Designing a Minibinder Against Thioredoxin

How can a small helical protein grip a surface where greasy side chains lie among polar groups and exposed backbone? It has to cover the former while finding hydrogen-bond partners for the latter. That is the problem posed by this site on a thioredoxin from Eubacteriales.

Target sequence: MVLCPNHRLCPRFGVSYPQQNKQTLKGALNMAITTINQDNFEEKVTNAASPVLLDFWAAWCGPCTMLSPVVEELAQEHPEISFGKVNVDDVPELAQKYQISAIPTLLLFRDGKPVDMSIGVKSKEELEAFLK

Starting binder, a minibinder of 69 residues: SSDLEMQRMLREISEEFLRRLEEGDYDDEEAALKVFEEVLRERGGDDLPEHQAKFNFFMTFRQYLKRKQ

The site centers on target loop residues Q99 to P104, with W60, the helical stretch around P92 and the strand from D116 to I119 nearby. The binder approaches with helices 1 and 3. All structures and binding outcomes here are computed estimates, and none has been measured. Each candidate carries one or more binder substitutions and is compared with the parent sequence, the best design so far.

1. Q52S replaces a helix 3 glutamine that rests against target A102 and hydrogen-bonds to the I103 backbone. Is this a gain or a loss for binding, in your view? Seemingly a loss, by prediction. The candidate cannot be placed reliably on the target. Serine may be too short to reach the loop as glutamine does.

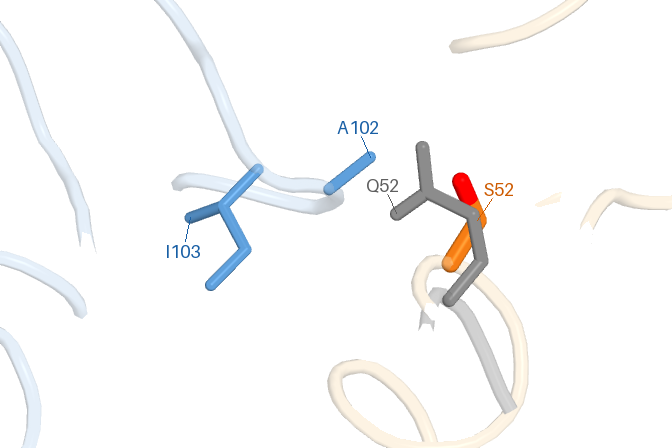
Q52S beside target A102 and I103, with the old side chain gray, the new one orange and target residues blue. These views use one predicted model apiece and draw its polar contacts as dashes; some don't hold up in repeat predictions, and the text doesn't count them.

2. K54Y changes a helix 3 lysine lying against target W60. Can you tell whether it damages the interface? Yes, predicted binding suffers. Tyrosine still meets W60, but the binder shifts. A rigid ring may fit beside this tryptophan less easily than a flexible chain.

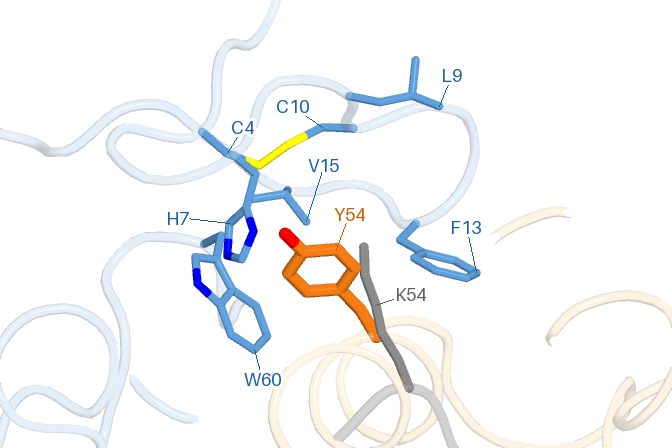
K54Y with target W60 and nearby residues including F13 and V15.

3. F55L alters a helix 3 phenylalanine that touches target W60, V88 and I100 through I103. Is it likely to strengthen predicted binding? No, it probably weakens it in the model. Leucine reaches only W60. It is hydrophobic too, but apparently too small to fill the ring's place.

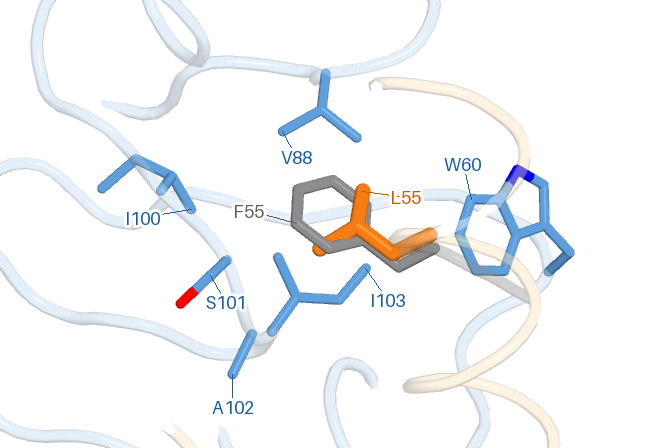
F55L with target W60, V88 and I100 through I103.

4. D3Y replaces a helix 1 aspartate that forms a salt bridge with target K122. A quick check: gain, loss or wash? A large predicted loss. No dependable binding arrangement emerges. Tyrosine removes the charge and adds bulk, and either could unsettle this end of the helix.

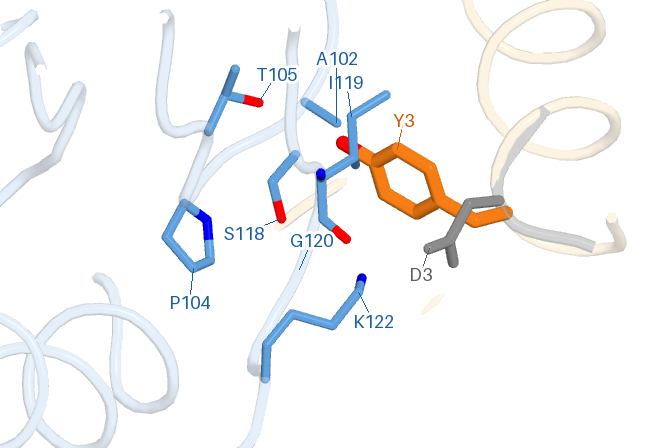
D3Y laid onto the parent's pose, near target S118, I119 and K122.

5. L10F enlarges a helix 1 leucine that sits against target S101 and A102. Would one anticipate a drop in predicted binding relative to the parent? Yes, it is predicted to bind less well. Phenylalanine keeps S101 but loses A102, while binder H51 picks up target C61. The flat ring probably follows the loop less closely than leucine.

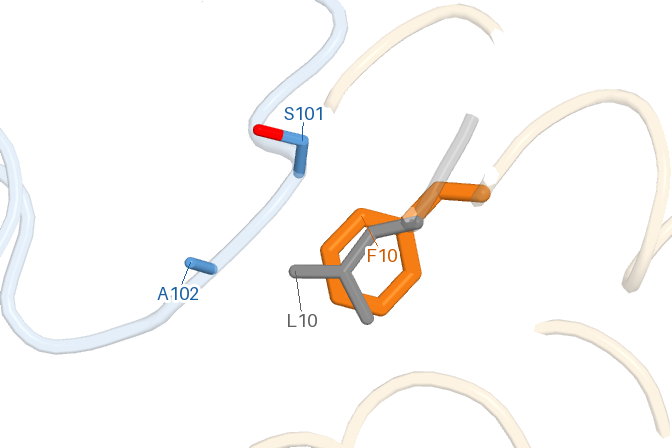
L10F beside target S101 and A102.

6. L10S, Q52F, K54V and R62L together replace residues touching target S101 and A102, A102 and I103, W60, and P92, respectively. Do they reduce binding? Yes, the prediction is that they do. The model settles on no trustworthy complex. With so much of the interface changed, no single substitution can be blamed.

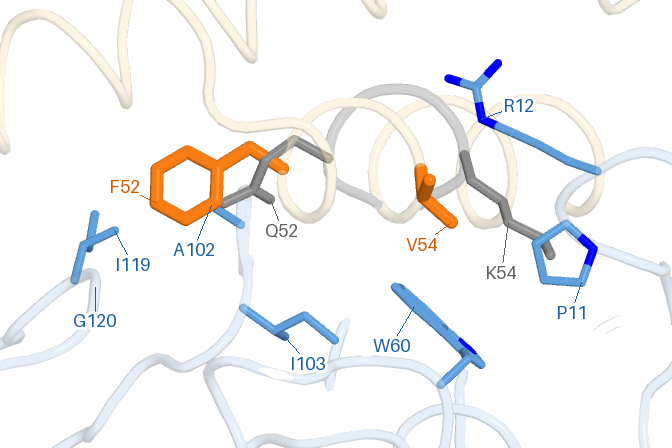
K54V and Q52F with target residues including W60, A102 and I103.

7. N56L changes a helix 3 asparagine that has no consistent contact with the target. Would you call it a gain or a loss? Seemingly a gain, and a large one in the prediction. Leucine settles against target S101 and the binder shifts: its D3 hydrogen-bonds to the target's I119 backbone, its Q7 meets M117, and its F55 leaves W60. Leucine may seat the binder better by covering the loop, and it also favors a helix more than asparagine does. This candidate becomes the parent sequence.

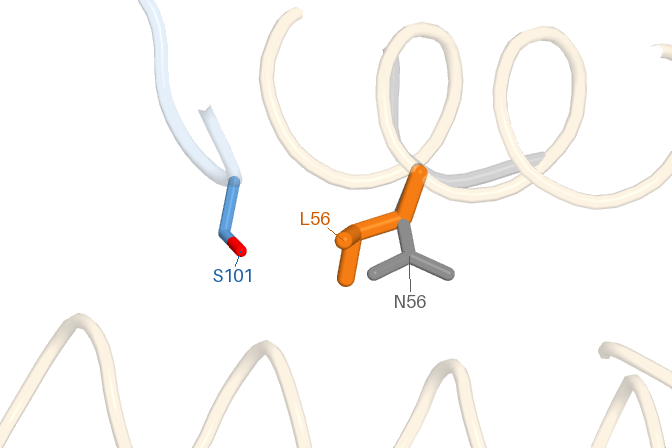
N56L beside target S101.

8. K54R exchanges the lysine against target W60 for another long, positive residue. Does this damage the interface? No, predicted binding holds. Arginine lies against W60 too, and probably does the same job. The parent sequence stays.

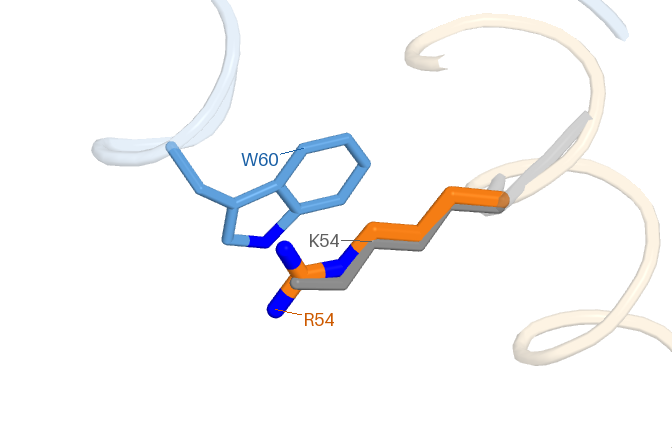
K54R beside target W60.

9. Q7F replaces a helix 1 glutamine that now hydrogen-bonds to the target's Q99 backbone and touches M117. Is predicted binding likely to improve? No, it is predicted to weaken. The ring touches target S101, M117 and I119 but cannot supply the hydrogen bond. The added packing apparently does not repay that loss.

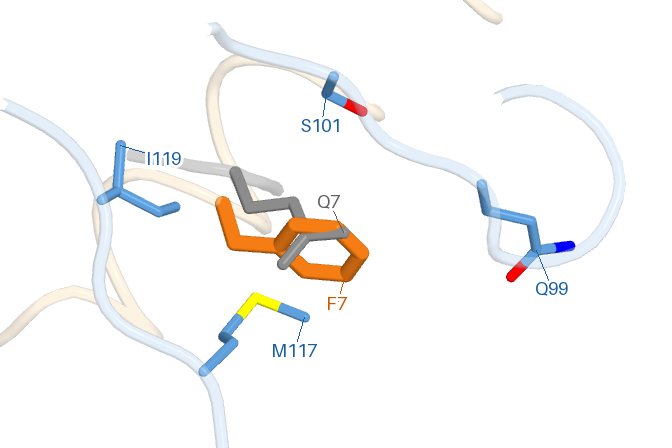
Q7F among target Q99, S101, M117 and I119.

10. L10F, Q52V, K54R and R62M alter the side chains facing target S101 and A102, A102 and I103, W60, and P92, respectively. Gain, loss or wash? A large computed loss. The binder's placement becomes uncertain. Earlier, L10F alone was unfavorable and K54R neutral, but the shares of Q52V and R62M are unknown.

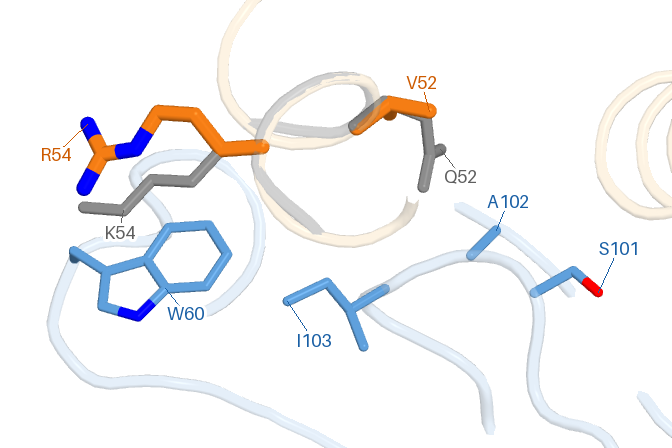
K54R and Q52V laid onto the parent's pose, with target W60 and S101 through I103.

11. Q7N shortens the glutamine that bonds to the target's Q99 backbone and touches M117. Should one expect this candidate to bind less well? No, better binding is expected. Asparagine keeps those contacts and adds a hydrogen bond to the S101 backbone. Binder S1 also bonds to target D116, and binder M6 meets I119. The shorter amide may match the loop better and let helix 1 sit closer. Q7N joins N56L in the parent sequence.

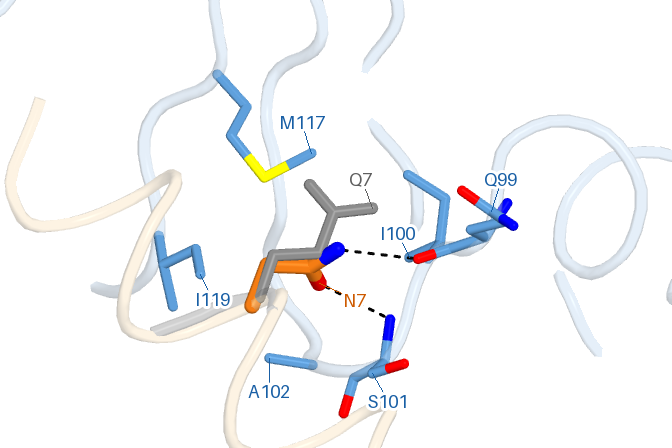
Q7N, with the old binder laid onto the new pose, near target Q99, S101, M117 and I119.

12. K34R changes a helix 2 lysine with no lasting target contact. Does it reduce binding? No, computed binding is about the same. Arginine also stays clear of the target and keeps the charge, which probably explains the tie. It is not carried forward.

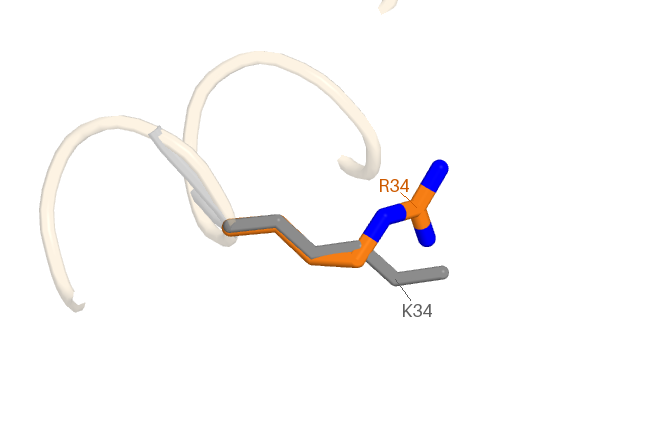
K34R, with no target residue close enough to be drawn.

13. F55V shrinks the phenylalanine nestled against target V88 and I100 through I103. Which do you foresee, a gain or a loss? A large loss, according to the model. Valine touches only W60 and I103, and the binder shifts, bringing its F58 and M59 onto W60. Binder L10, H51 and Q52 each lose a contact with the central loop. As with F55L, a smaller side chain seems unable to anchor helix 3.

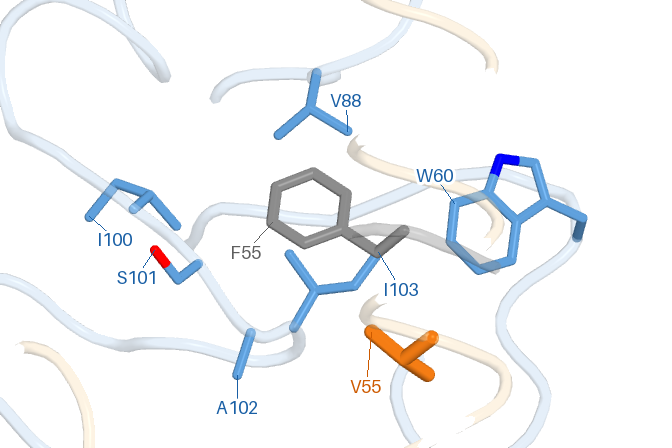
F55V with target W60, V88 and I100 through I103.

14. L4K, E30Y, K54M and K66H arrive together. Binder L4 touches target M117, E30 has no regular partner, K54 lies against W60, and K66 only grazes E93. Would you say the set harms the interface? No, predicted binding holds. K4 keeps M117, touches D116 and bonds to the V115 backbone, while M54 reaches target R12 and F13 as well as W60. Y30 and H66 make no stable contact, and binder S1 loses its bond to D116. Gains and losses may cancel, and the parent sequence stays.

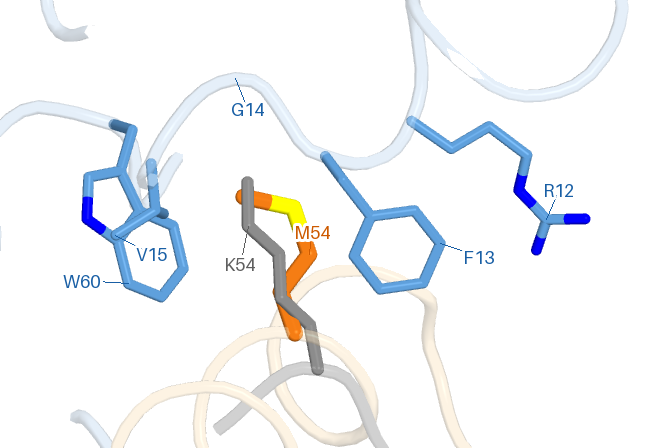
K54M with target R12 through V15 and W60.

15. D3P, E29R, Q52N and L56I form the next candidate. Binder D3 lies along target M117 to I119, bonds to the I119 backbone and pairs with K122. E29 is off the interface, Q52 holds A102 and I103, and L56 covers S101. Is this likely to strengthen predicted binding? No, predicted binding is far weaker. N52 and I56 keep their contacts and R29 gains none, but P3 only touches I119. The binder shifts, and its S1, L4 and M6 lose contacts with the target strand. Losing the aspartate is a plausible cause, though D3P is not tested alone.

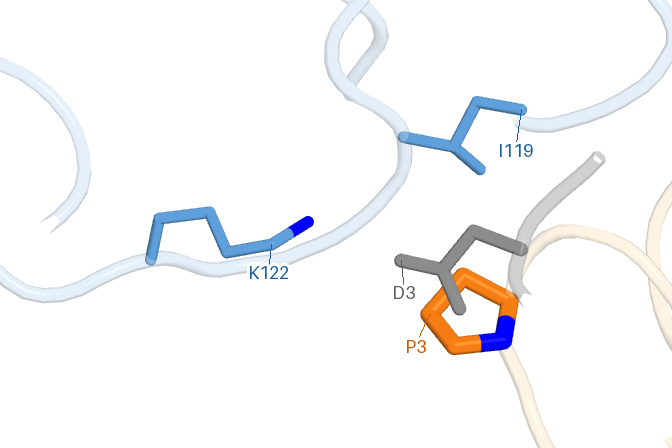
D3P, with the old binder laid onto the new pose, near target I119 and K122.

16. Q52W puts a large ring where glutamine touches target A102 and bonds to the I103 backbone. Gain, loss or wash? A predicted wash. Tryptophan keeps both interactions and reaches I119, while helix 1 rearranges its contacts with the strand. Its ring NH can donate a hydrogen bond, which may let it stand in for glutamine. The parent keeps Q52.

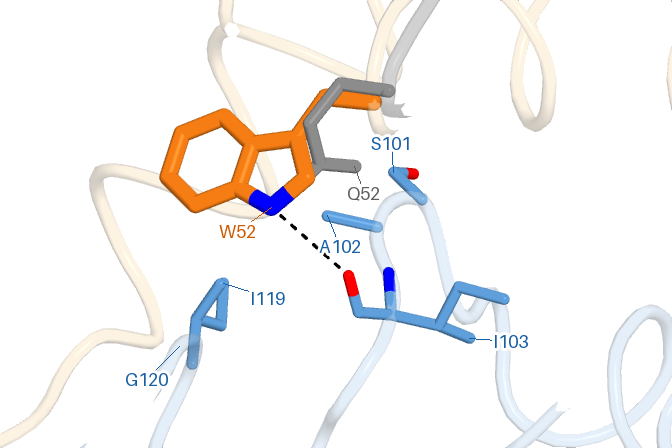
Q52W with target S101 through I103, I119 and G120.

17. L10N, E29V, M59H and Q63H come as a set. Binder L10 rests against target S101, E29 has no regular partner, M59 brushes Q96, I100 and S101, and Q63 brushes Q96. Would one anticipate poorer predicted binding? Yes, much poorer binding is predicted. No credible bound arrangement is found. Making positions 10 and 59 polar may remove useful packing, but the effects cannot be separated.

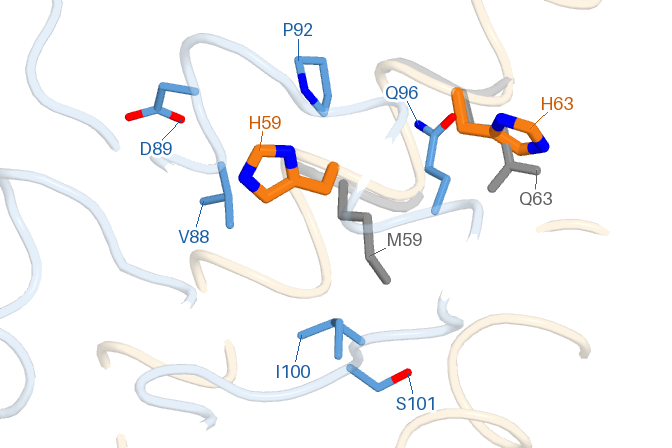
M59H and Q63H laid onto the parent's pose, near target P92, Q96, I100 and S101.

18. L10E puts a negative charge in place of the leucine against target S101. Does it reduce binding? Yes, sharply, in the prediction. The model cannot locate the binder with any certainty. Burying a carboxylate is costly, and with L10F also unfavorable, this spot seems to need both leucine's shape and its nonpolar character.

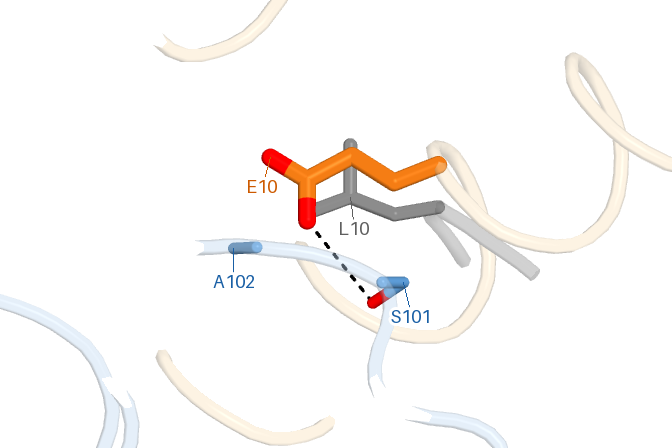
L10E beside target S101 and A102.

19. R11Q, F17L, L33R and K54R are combined. Binder R11, on helix 1, touches and hydrogen-bonds to target Q99, F17 and L33 make no consistent target contact, and K54 lies against W60. Is this a gain or a loss, in your view? Seemingly a gain, as computed. Q11 and R54 keep the old contacts, and L17 and R33 add none. Elsewhere, binder F58 meets target P92, and binder M59 meets A95 and Q96. Helix 3 may sit more snugly, but the contacts do not reveal which substitution is responsible, and K54R alone was neutral earlier. The whole set is carried forward.

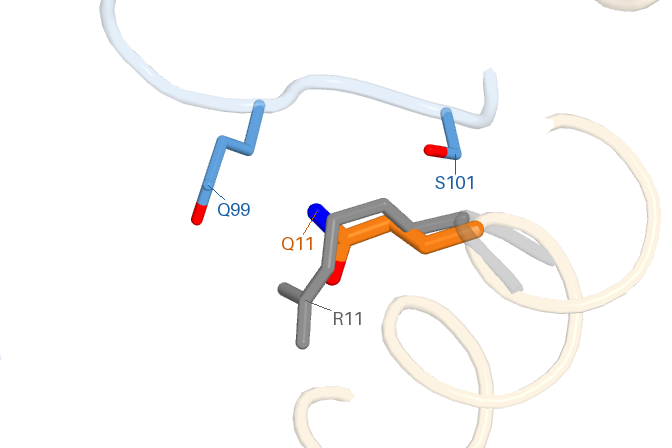
R11Q beside target Q99 and S101.

The best design overall carries Q7N, R11Q, F17L, L33R, K54R and N56L. Its interface is modelled with confidence, and it is predicted to bind far better than the starting binder.

Final sequence: SSDLEMNRMLQEISEELLRRLEEGDYDDEEAARKVFEEVLRERGGDDLPEHQARFLFFMTFRQYLKRKQ

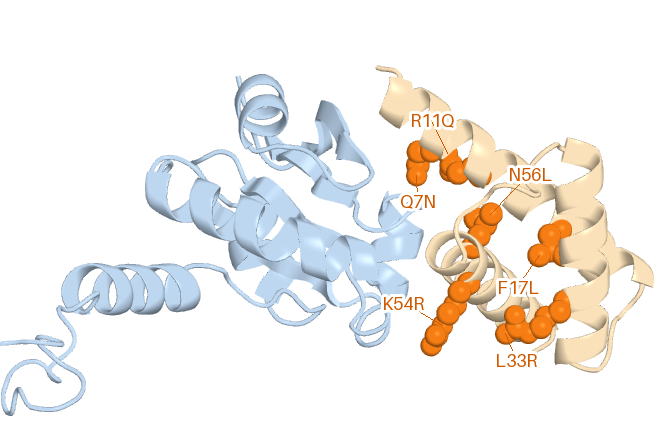
The final complex, with the target pale blue, the binder pale orange and side chains that differ from the start as orange spheres.

What does this target want from a binder? The predictions favor close packing around its central loop, supported by hydrogen bonds to the loop's backbone. On binder helix 3, that means phenylalanine at 55, against target V88 and I100 through I103, and leucine at 56, over S101. Position 52 suits a hydrogen-bond donor with enough reach, such as glutamine or tryptophan, and H51 also bonds to the target's I103 backbone. Lysine or arginine serves at 54, beside target W60. Binder F58, M59, R62 and Q63 line the target helix from P92 to Q96, though none is tested alone.

On helix 1, the predictions favor aspartate at 3 for target K122 and the I119 backbone, asparagine at 7 for the Q99 and S101 backbone, and leucine at 10 against S101 and A102. They argue against smaller side chains at 55, serine at 52, a negative charge at 10, and the aromatic rings tried at 3, 7, 10 and 54.